# A two-helix minibinder against an Azospirillum rhodanese domain-containing protein

The target, a rhodanese domain-containing protein from Azospirillum: MSDYRSPTPDGIAGGETVDTPAVQSLLSQGRVIPIFVQRLERSTLPGAPWLQSKPYRQIPGSVWLPNVGMGAPDDATLAWFEAQLQRLTAGDRTRDLLFYCLSDCWLSWNAAKRALLLGYARVHWYPTGIDGWMEAGLPTEEAHPPPPPPPGPARNPSAP

The starting minibinder, 63 residues long: QSIYEEDYRFLKRNRAMVKSVLKNVPLSEDERRKFERVLRETREYLRETERKLRREARRRRRQ

Computed backbone of the complex, before any changes:
């Protein structure tokens, strides 16, 4: 850790920062939804798949929601995130949500904060993410992104 | 079985898919550049994964 240059916040107000043993405990309880938030570039082709050049690993049972932790996501991405959380929780705002990506990844903090702002009561942030999970020797699975959400309406700079 | 074998299978499928898009789909200049970059990166990761698989195979033979 001594040569790391990308600090993340110390914690997350309104949520809980968790380490690997705490993640294992949450998973064993069976109510947590682990959410992997690694970014992924989109093709500009209509209906085209993600532009993914390498495989990613995730904690078994995770759902991958790309780009929901980006610094300036568009309104369509934010609406999609809200809809995915509603679907995953069946509207139960008390479900445990676990957000992670790679070690010291600001994307997971941002996504967790957005979930808190949407009113989810039990939000957990795992700062060492999949890197910490693999360092502990724990099993992983291949991450598969969902079908890309529809793109937002085309921007027209002359439109009022 | 190993993570690298799973990675290898993904990368070969990804390479094939991207090559097919570059060959068969009409692309703007910007779109072509994006898919060409993804193909280059996929090939790079494939070479890295092949090296890791070879190291694993050598270790297993010595064990």

The site consists mostly of target loops, chiefly the stretch from Glu41 to Arg57, with Glu142 nearby. The binder's first helix lies along target Gln52, Lys54, Pro55 and Arg57, while its second meets target Glu41, Thr44, Leu45, Leu51 and Ser53. All structures and outcomes here come from computation, and none has been measured in an experiment.

Every swap is in the binder, and each variant is built on, and compared with, the running best.

## Helix 2 near target Glu41

The first variant combines Glu31 to Val, Lys34 to Arg and Arg37 to Gln, and is predicted to be severely damaging. Valine cannot keep Glu31's hydrogen bond to target Thr44, and it loses the contact with target Leu45. Gln37 gives up the salt bridge to target Glu41. Arg34 takes over that bridge but leaves target Leu51, where the lysine rested. The starting design stays.

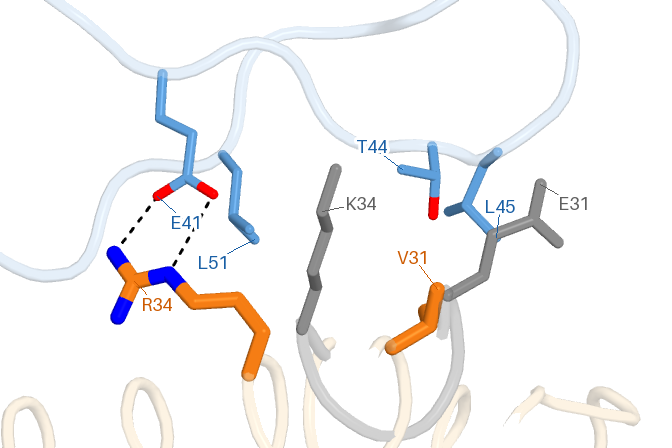
Lys34 to Arg and Glu31 to Val beside target Glu41, Thr44, Leu45 and Leu51, with old side chains gray, new ones orange and target residues blue. Only one of the repeated predictions is pictured each time, with dashes for its possible hydrogen bonds; some don't hold up in repeat predictions, and the text doesn't count them.

Arg37 to Ala, on its own, is also predicted to be highly damaging. Alanine has neither the reach nor the charge to pair with target Glu41. Lys34 forms a replacement salt bridge, but a positive charge from that position is apparently a poor substitute, so Arg37 remains.

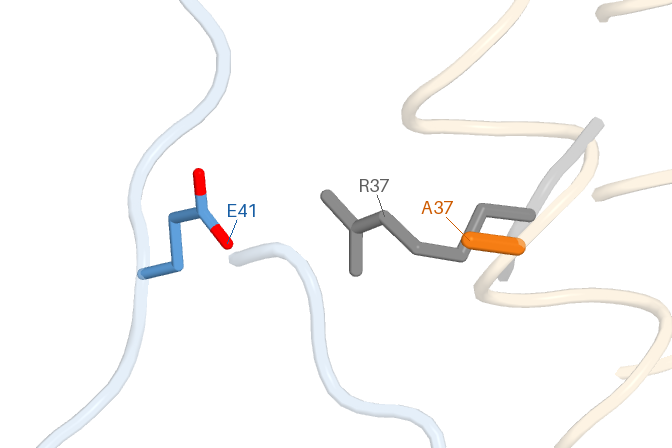
Arg37 to Ala, shown with target Glu41.

## Helix 1 along the target loop

Met17 to Arg is predicted to be advantageous. The methionine has no lasting contact with the target, whereas the arginine grazes target Trp50 and Gln52. A long side chain with a polar tip may suit this partly exposed rim, although such light contact explains little. Arg17 enters the running best.

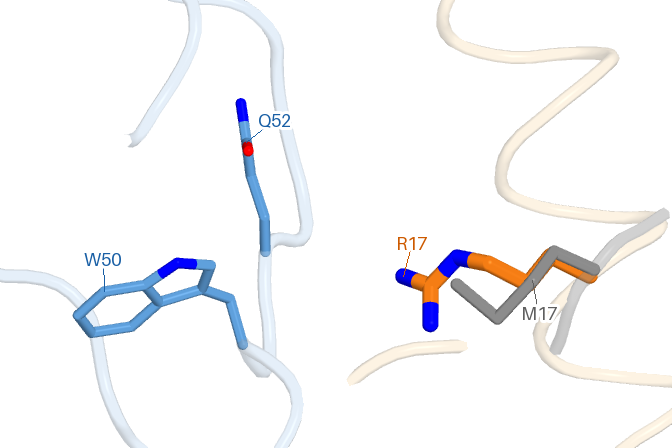
Met17 to Arg, near target Trp50 and Gln52.

Together, Asp7 to Gly, Phe10 to Tyr and Arg17 to Pro are predicted to be very damaging. The variant has no reliable placement on the target, so its contacts cannot be read. Glycine removes a side chain that lay against target Pro55, and both glycine and proline tend to destabilize helices. Tyrosine cannot be judged in this company, and none of the three is kept.

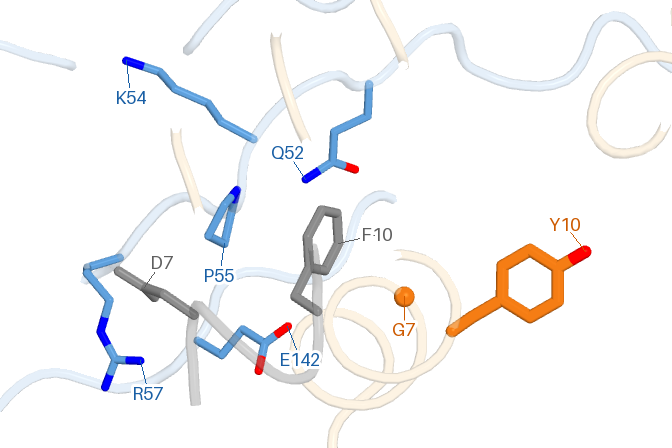
Phe10 to Tyr and Asp7 to Gly, with the variant laid onto the earlier design's pose beside target Gln52, Lys54, Pro55, Arg57 and Glu142.

For Arg17 to Ile, the predicted effect is damaging. Like the original methionine, isoleucine makes no persistent target contact, and the light touch on target Trp50 and Gln52 disappears. This suggests that reach and polarity serve the position better than a hydrophobic side chain. The arginine stays.

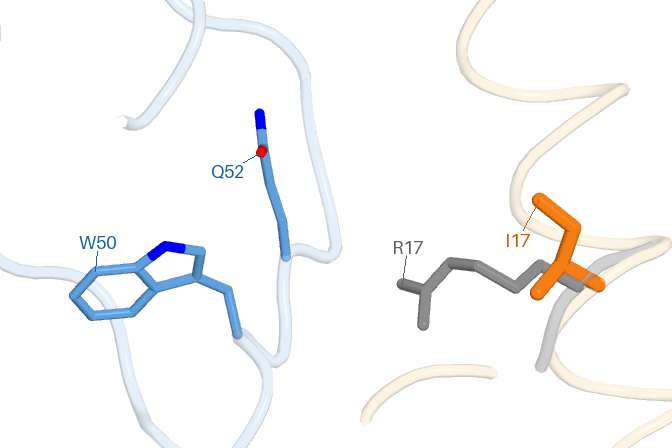
Arg17 to Ile, with target Trp50 and Gln52.

## Position 10 and the contacts around target Leu45

Phe10 to Arg, Val21 to Ile and Glu31 to Asp make a variant predicted to be strongly damaging. It finds no dependable binding position and is set aside. The most drastic swap replaces an aromatic ring lying on target Gln52, Lys54 and Pro55 with a flexible, charged chain. That makes Arg10 a plausible cause, though it is not isolated.

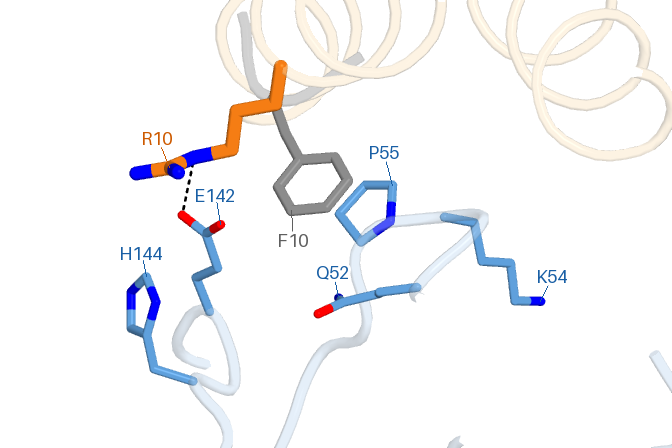
Phe10 to Arg among target Gln52, Lys54, Pro55, Glu142 and His144.

A variant with Phe10 to Trp, Glu31 to Asp and Phe35 to Trp is predicted to be advantageous. Trp10 keeps the phenylalanine's contacts, extends to target Ser53 and hydrogen-bonds to target Glu142, which its ring NH makes possible. Binder Glu6 no longer sits close to that like-charged glutamate.

The shorter Asp31 keeps the hydrogen bond to target Thr44, adds another to its backbone and nestles against it. Trp35 covers target Ser43, Leu45 and Leu51, as phenylalanine did. The credit cannot be divided, and all three swaps join the running best.

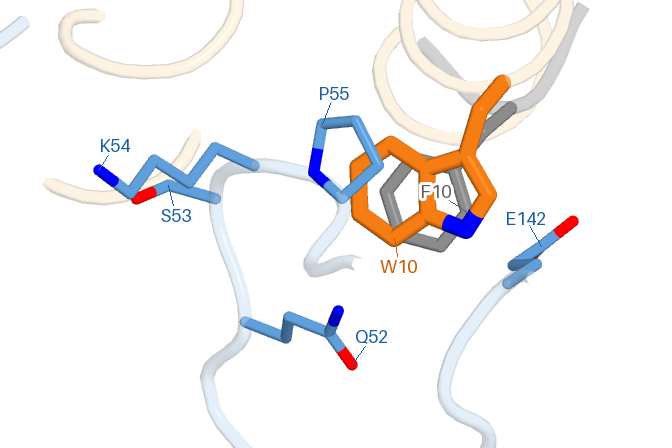
Phe10 to Trp, with target Gln52, Ser53, Lys54, Pro55 and Glu142.

## Around target Gln52 to Arg57

Asp7 to Glu, Asn14 to Asp and Tyr45 to Phe look conservative, yet are predicted to be severely damaging. Glu7 still meets target Pro55, and Phe45 still lies on target Ser53 and Lys54. The clearest loss is Asn14's hydrogen bond to the backbone of target Gln52. An asparagine amide can donate to a backbone carbonyl and a charged aspartate cannot, which may account for the drop. The variant is discarded.

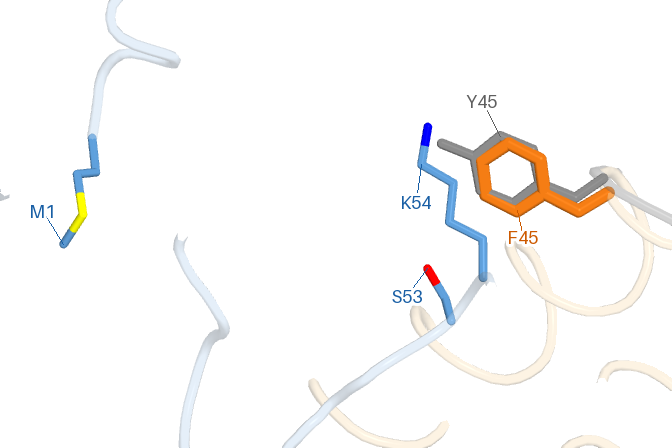
Tyr45 to Phe, beside target Met1, Ser53 and Lys54.

Heavy damage is likewise predicted for Leu11 to Phe, Asn14 to Ala and Glu48 to Asp. Alanine forfeits the bond to target Gln52, while position 48 stays clear of the target. The bulkier Phe11 adds target Lys54 to its Pro55 contact, and Trp35 reaches target Pro49. However, Asp7 comes off target Pro55 and Val25 off target Leu45, so the new contacts come at the cost of old ones. Nothing is carried forward.

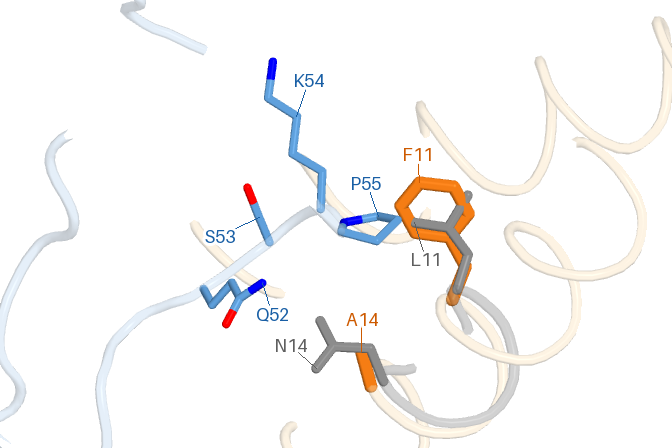
Leu11 to Phe and Asn14 to Ala along target Gln52, Ser53, Lys54 and Pro55.

Combining Glu6 to Arg, Asn14 to Gln and Glu48 to Trp is predicted to be very damaging. Arg6 loses the salt bridge to target Arg57 and brings a like charge to its neighborhood. Trp48 adds a large ring that finds no target partner. Gln14 preserves the bond to the backbone of target Gln52, so that bond alone does not secure a good result. The running best is unchanged.

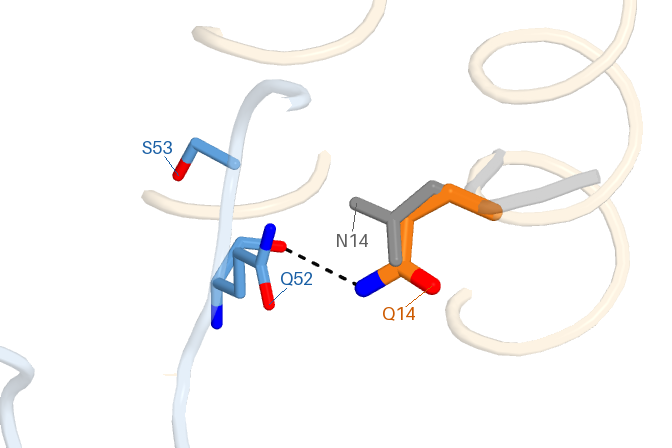
Asn14 to Gln, with target Gln52 and Ser53.

Trp10 to Asp, Lys34 to Arg and Val38 to His are together predicted to be highly damaging. No trustworthy complex emerges, and the swaps are dropped. Aspartate removes the broad ring from the target loop and would put a negative charge near target Glu142. The other two swaps alter residues resting on target Leu51, so both helices may be disturbed.

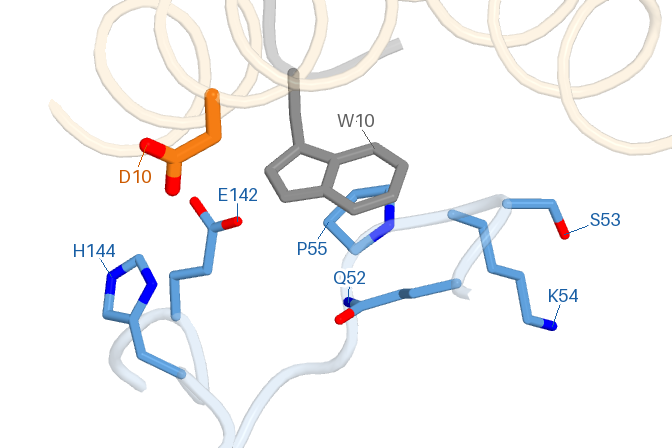
Trp10 to Asp among target Gln52, Ser53, Lys54, Pro55, Glu142 and His144.

Glu6 to Asp, Asp7 to Phe and Tyr45 to Asn are predicted to be tolerated, with little net change. Asp6 keeps the bridge to target Arg57, and Phe7 spans target Pro55 and Arg57. Asn45 trades the tyrosine's packing for a hydrogen bond to the backbone of target Ser53. Meanwhile, Thr42 loses its own bond to that backbone, and Asp31 its bond to the backbone of target Thr44. Gains and losses seem to cancel, and the running best stands.

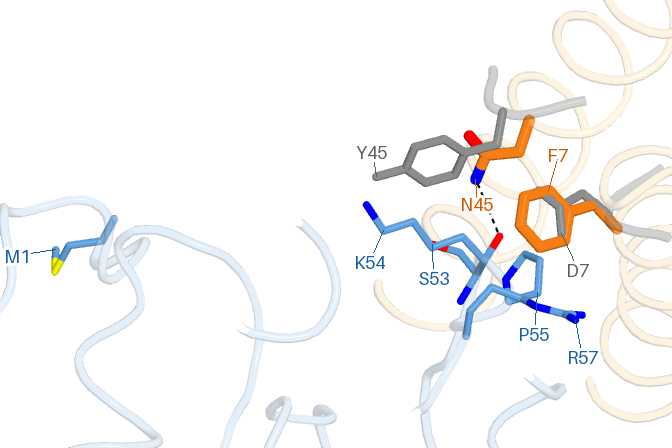
Tyr45 to Asn and Asp7 to Phe, with target Met1, Ser53, Lys54, Pro55 and Arg57.

The prediction for Asp7 to Asn, Leu11 to Ile and Ser28 to Tyr is damaging. Asn7 and Ile11 both stay on target Pro55. Ser28 only skims target Thr44, whereas Tyr28 lies against Arg155, Asn156 and Pro157 in the target's tail, and Asp31 gains a hydrogen bond to target Ser43. Glu6 returns to the vicinity of target Glu142, a possible repulsion, but the contacts do not clearly explain the decline. These swaps are left behind.

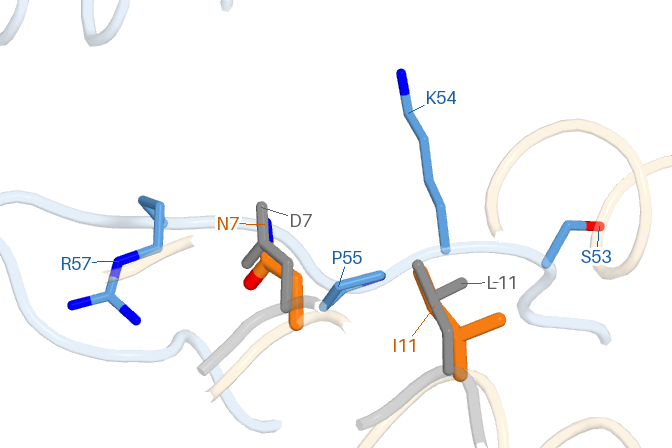
Leu11 to Ile and Asp7 to Asn, beside target Ser53, Lys54, Pro55 and Arg57.

Alone, Glu6 to Gln is predicted to be tolerated, making no real difference. The neutral amide gives up the salt bridge and only brushes target Arg57. That bridge therefore appears to contribute little, as is common for charge pairs exposed to water. Glu6 is retained.

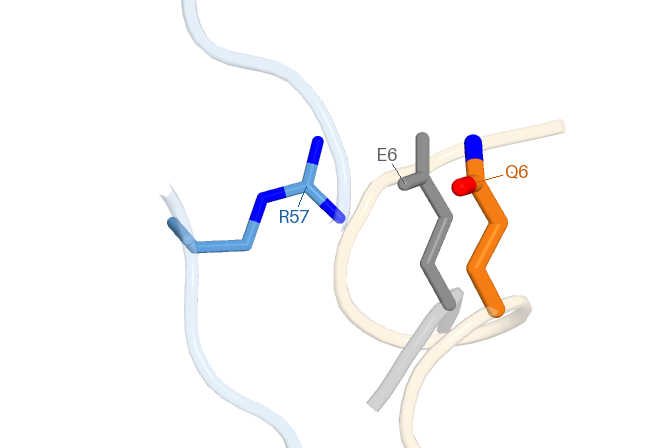
Glu6 to Gln, with target Arg57.

Trp10 to Gln, Asp31 to Ile and Glu48 to Trp give a variant predicted to be strongly damaging. It has no well-defined position on the target and is not adopted. Glutamine can donate a hydrogen bond but lacks tryptophan's flat surface, and isoleucine cannot offer a side-chain hydrogen bond to target Thr44. Either loss could matter, as could the tryptophan at 48.

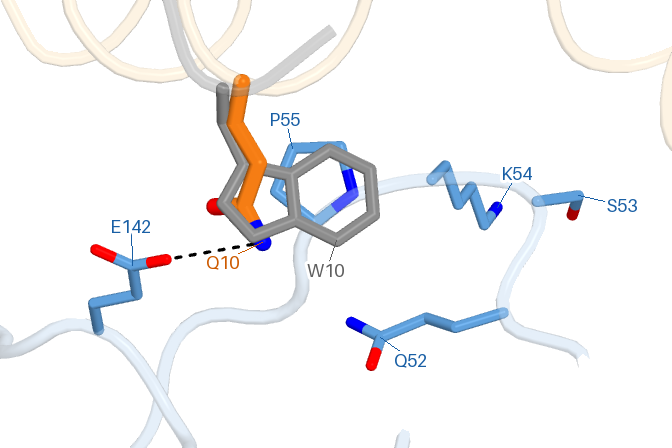
Trp10 to Gln, with target Gln52, Ser53, Lys54, Pro55 and Glu142.

## The target Leu45 and Leu51 patch, and the rim at Arg57

Val21 to Ile, Glu36 to Gln and Arg62 to Ala are predicted to be advantageous. Only position 21 reaches the target: valine grazes target Leu45, and the slightly larger isoleucine also grazes target Ala48. Trp35 gains target Ala48 and leaves Ser43, while Asp31 loses its bond to the backbone of target Thr44. A snugger hydrophobic patch is one reading, but the changes are small and the two swaps away from the target may contribute. All three pass into the running best.

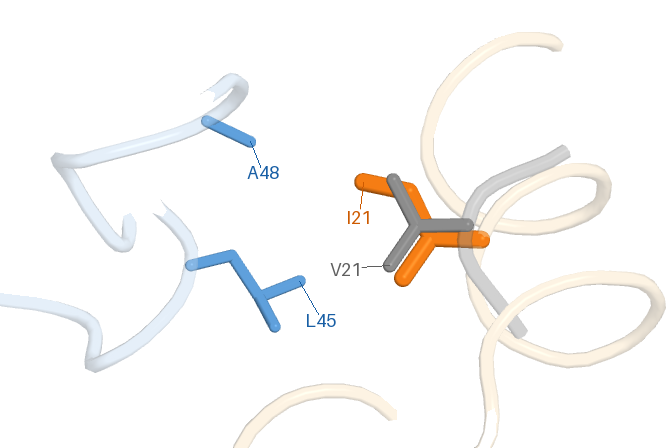
Val21 to Ile, near target Leu45 and Ala48.

A large, damaging effect is predicted for Glu6 to Tyr, Leu27 to Asp and Lys34 to His. Tyr6 loses the bridge to target Arg57, while His34 still rests on target Leu51. Asp27 abandons target Leu45, and Val25 and Trp35 come away from it too, with Trp35 shifting from target Ala48 to Ser43. Asp31 picks up target Leu45 and regains its backbone bond to target Thr44, but a charged residue is probably poor cover for a leucine. The running best holds.

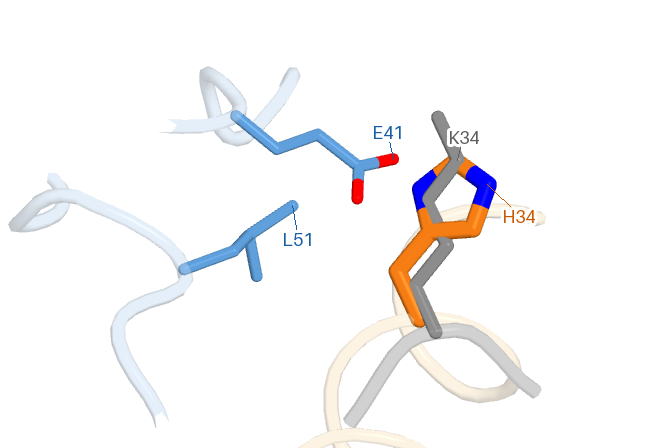
Lys34 to His, with target Glu41 and Leu51.

Glu6 to Asp is predicted to be tolerated, leaving the design about level. Here the shorter acid makes only glancing contact with target Arg57, which again suggests that the salt bridge is dispensable. The swap is not taken up.

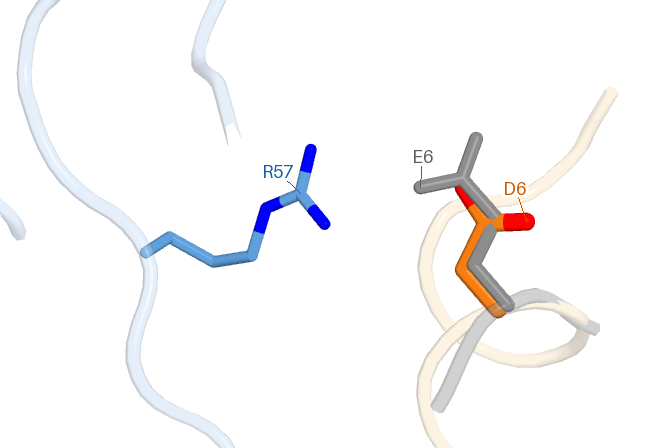
Glu6 to Asp, with target Arg57.

By itself, Val38 to His is predicted to be damaging. Valine fits against target Leu51 and Ser53. Histidine keeps the Leu51 contact and forms hydrogen bonds to target Glu41 and Ser53. Those bonds may not repay the cost of fitting a larger, polar ring into a space suited to a small hydrophobic residue, and Val38 stays.

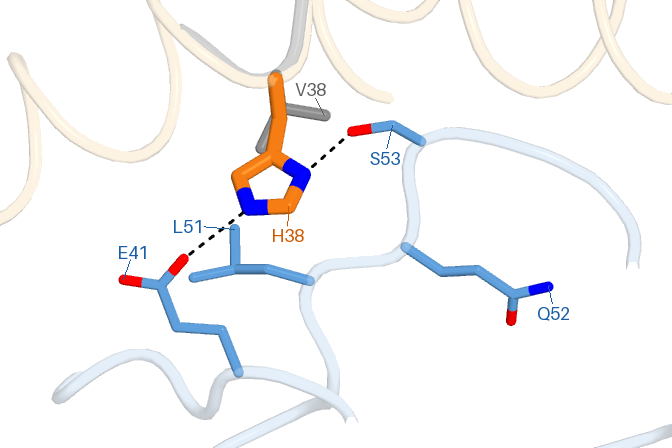
Val38 to His, among target Glu41, Leu51, Gln52 and Ser53.

## What this target wants from a binder

The best design overall carries Phe10 to Trp, Met17 to Arg, Val21 to Ile, Glu31 to Asp, Phe35 to Trp, Glu36 to Gln and Arg62 to Ala. It is predicted to be far better than the start, with a confidently modelled interface.

Its sequence: QSIYEEDYRWLKRNRARVKSILKNVPLSEDDRRKWQRVLRETREYLRETERKLRREARRRRAQ

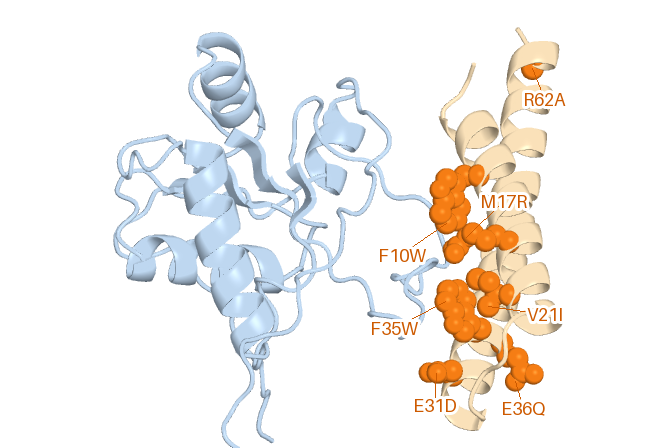
The final complex, with the target in pale blue, the binder in pale orange and the side chains that differ from the start as orange spheres.

On helix 1, the predictions favor a large aromatic at 10, with tryptophan covering target Gln52 to Pro55 and bonding to target Glu142. They also favor the long, polar arginine at 17. Leu11 on target Pro55 and Asn14 at the backbone of target Gln52 are worth keeping, although they change only in combined variants. Position 6 is more forgiving, accepting glutamate, aspartate or glutamine.

Across the connecting loop and helix 2, the predictions favor hydrophobic cover for target Leu45, Ala48 and Leu51, supplied by Ile21, Val25, Leu27, Trp35 and a compact Val38, with Lys34 alongside. The favored polar partners are an acid at 31 for target Thr44 and arginine at 37 for target Glu41. Binder Glu41, Thr42 and Tyr45 complete the contact around target Ser53.

The single swaps argue against removing Arg37, putting a hydrophobic residue at 17 or placing histidine at 38. With less certainty, the combined variants argue against non-aromatic residues at 10, helix breakers in helix 1, hydrophobic residues at 31 and a charge at 27. Extra contacts alone are no guarantee of better predicted binding, especially when they displace ones already in place.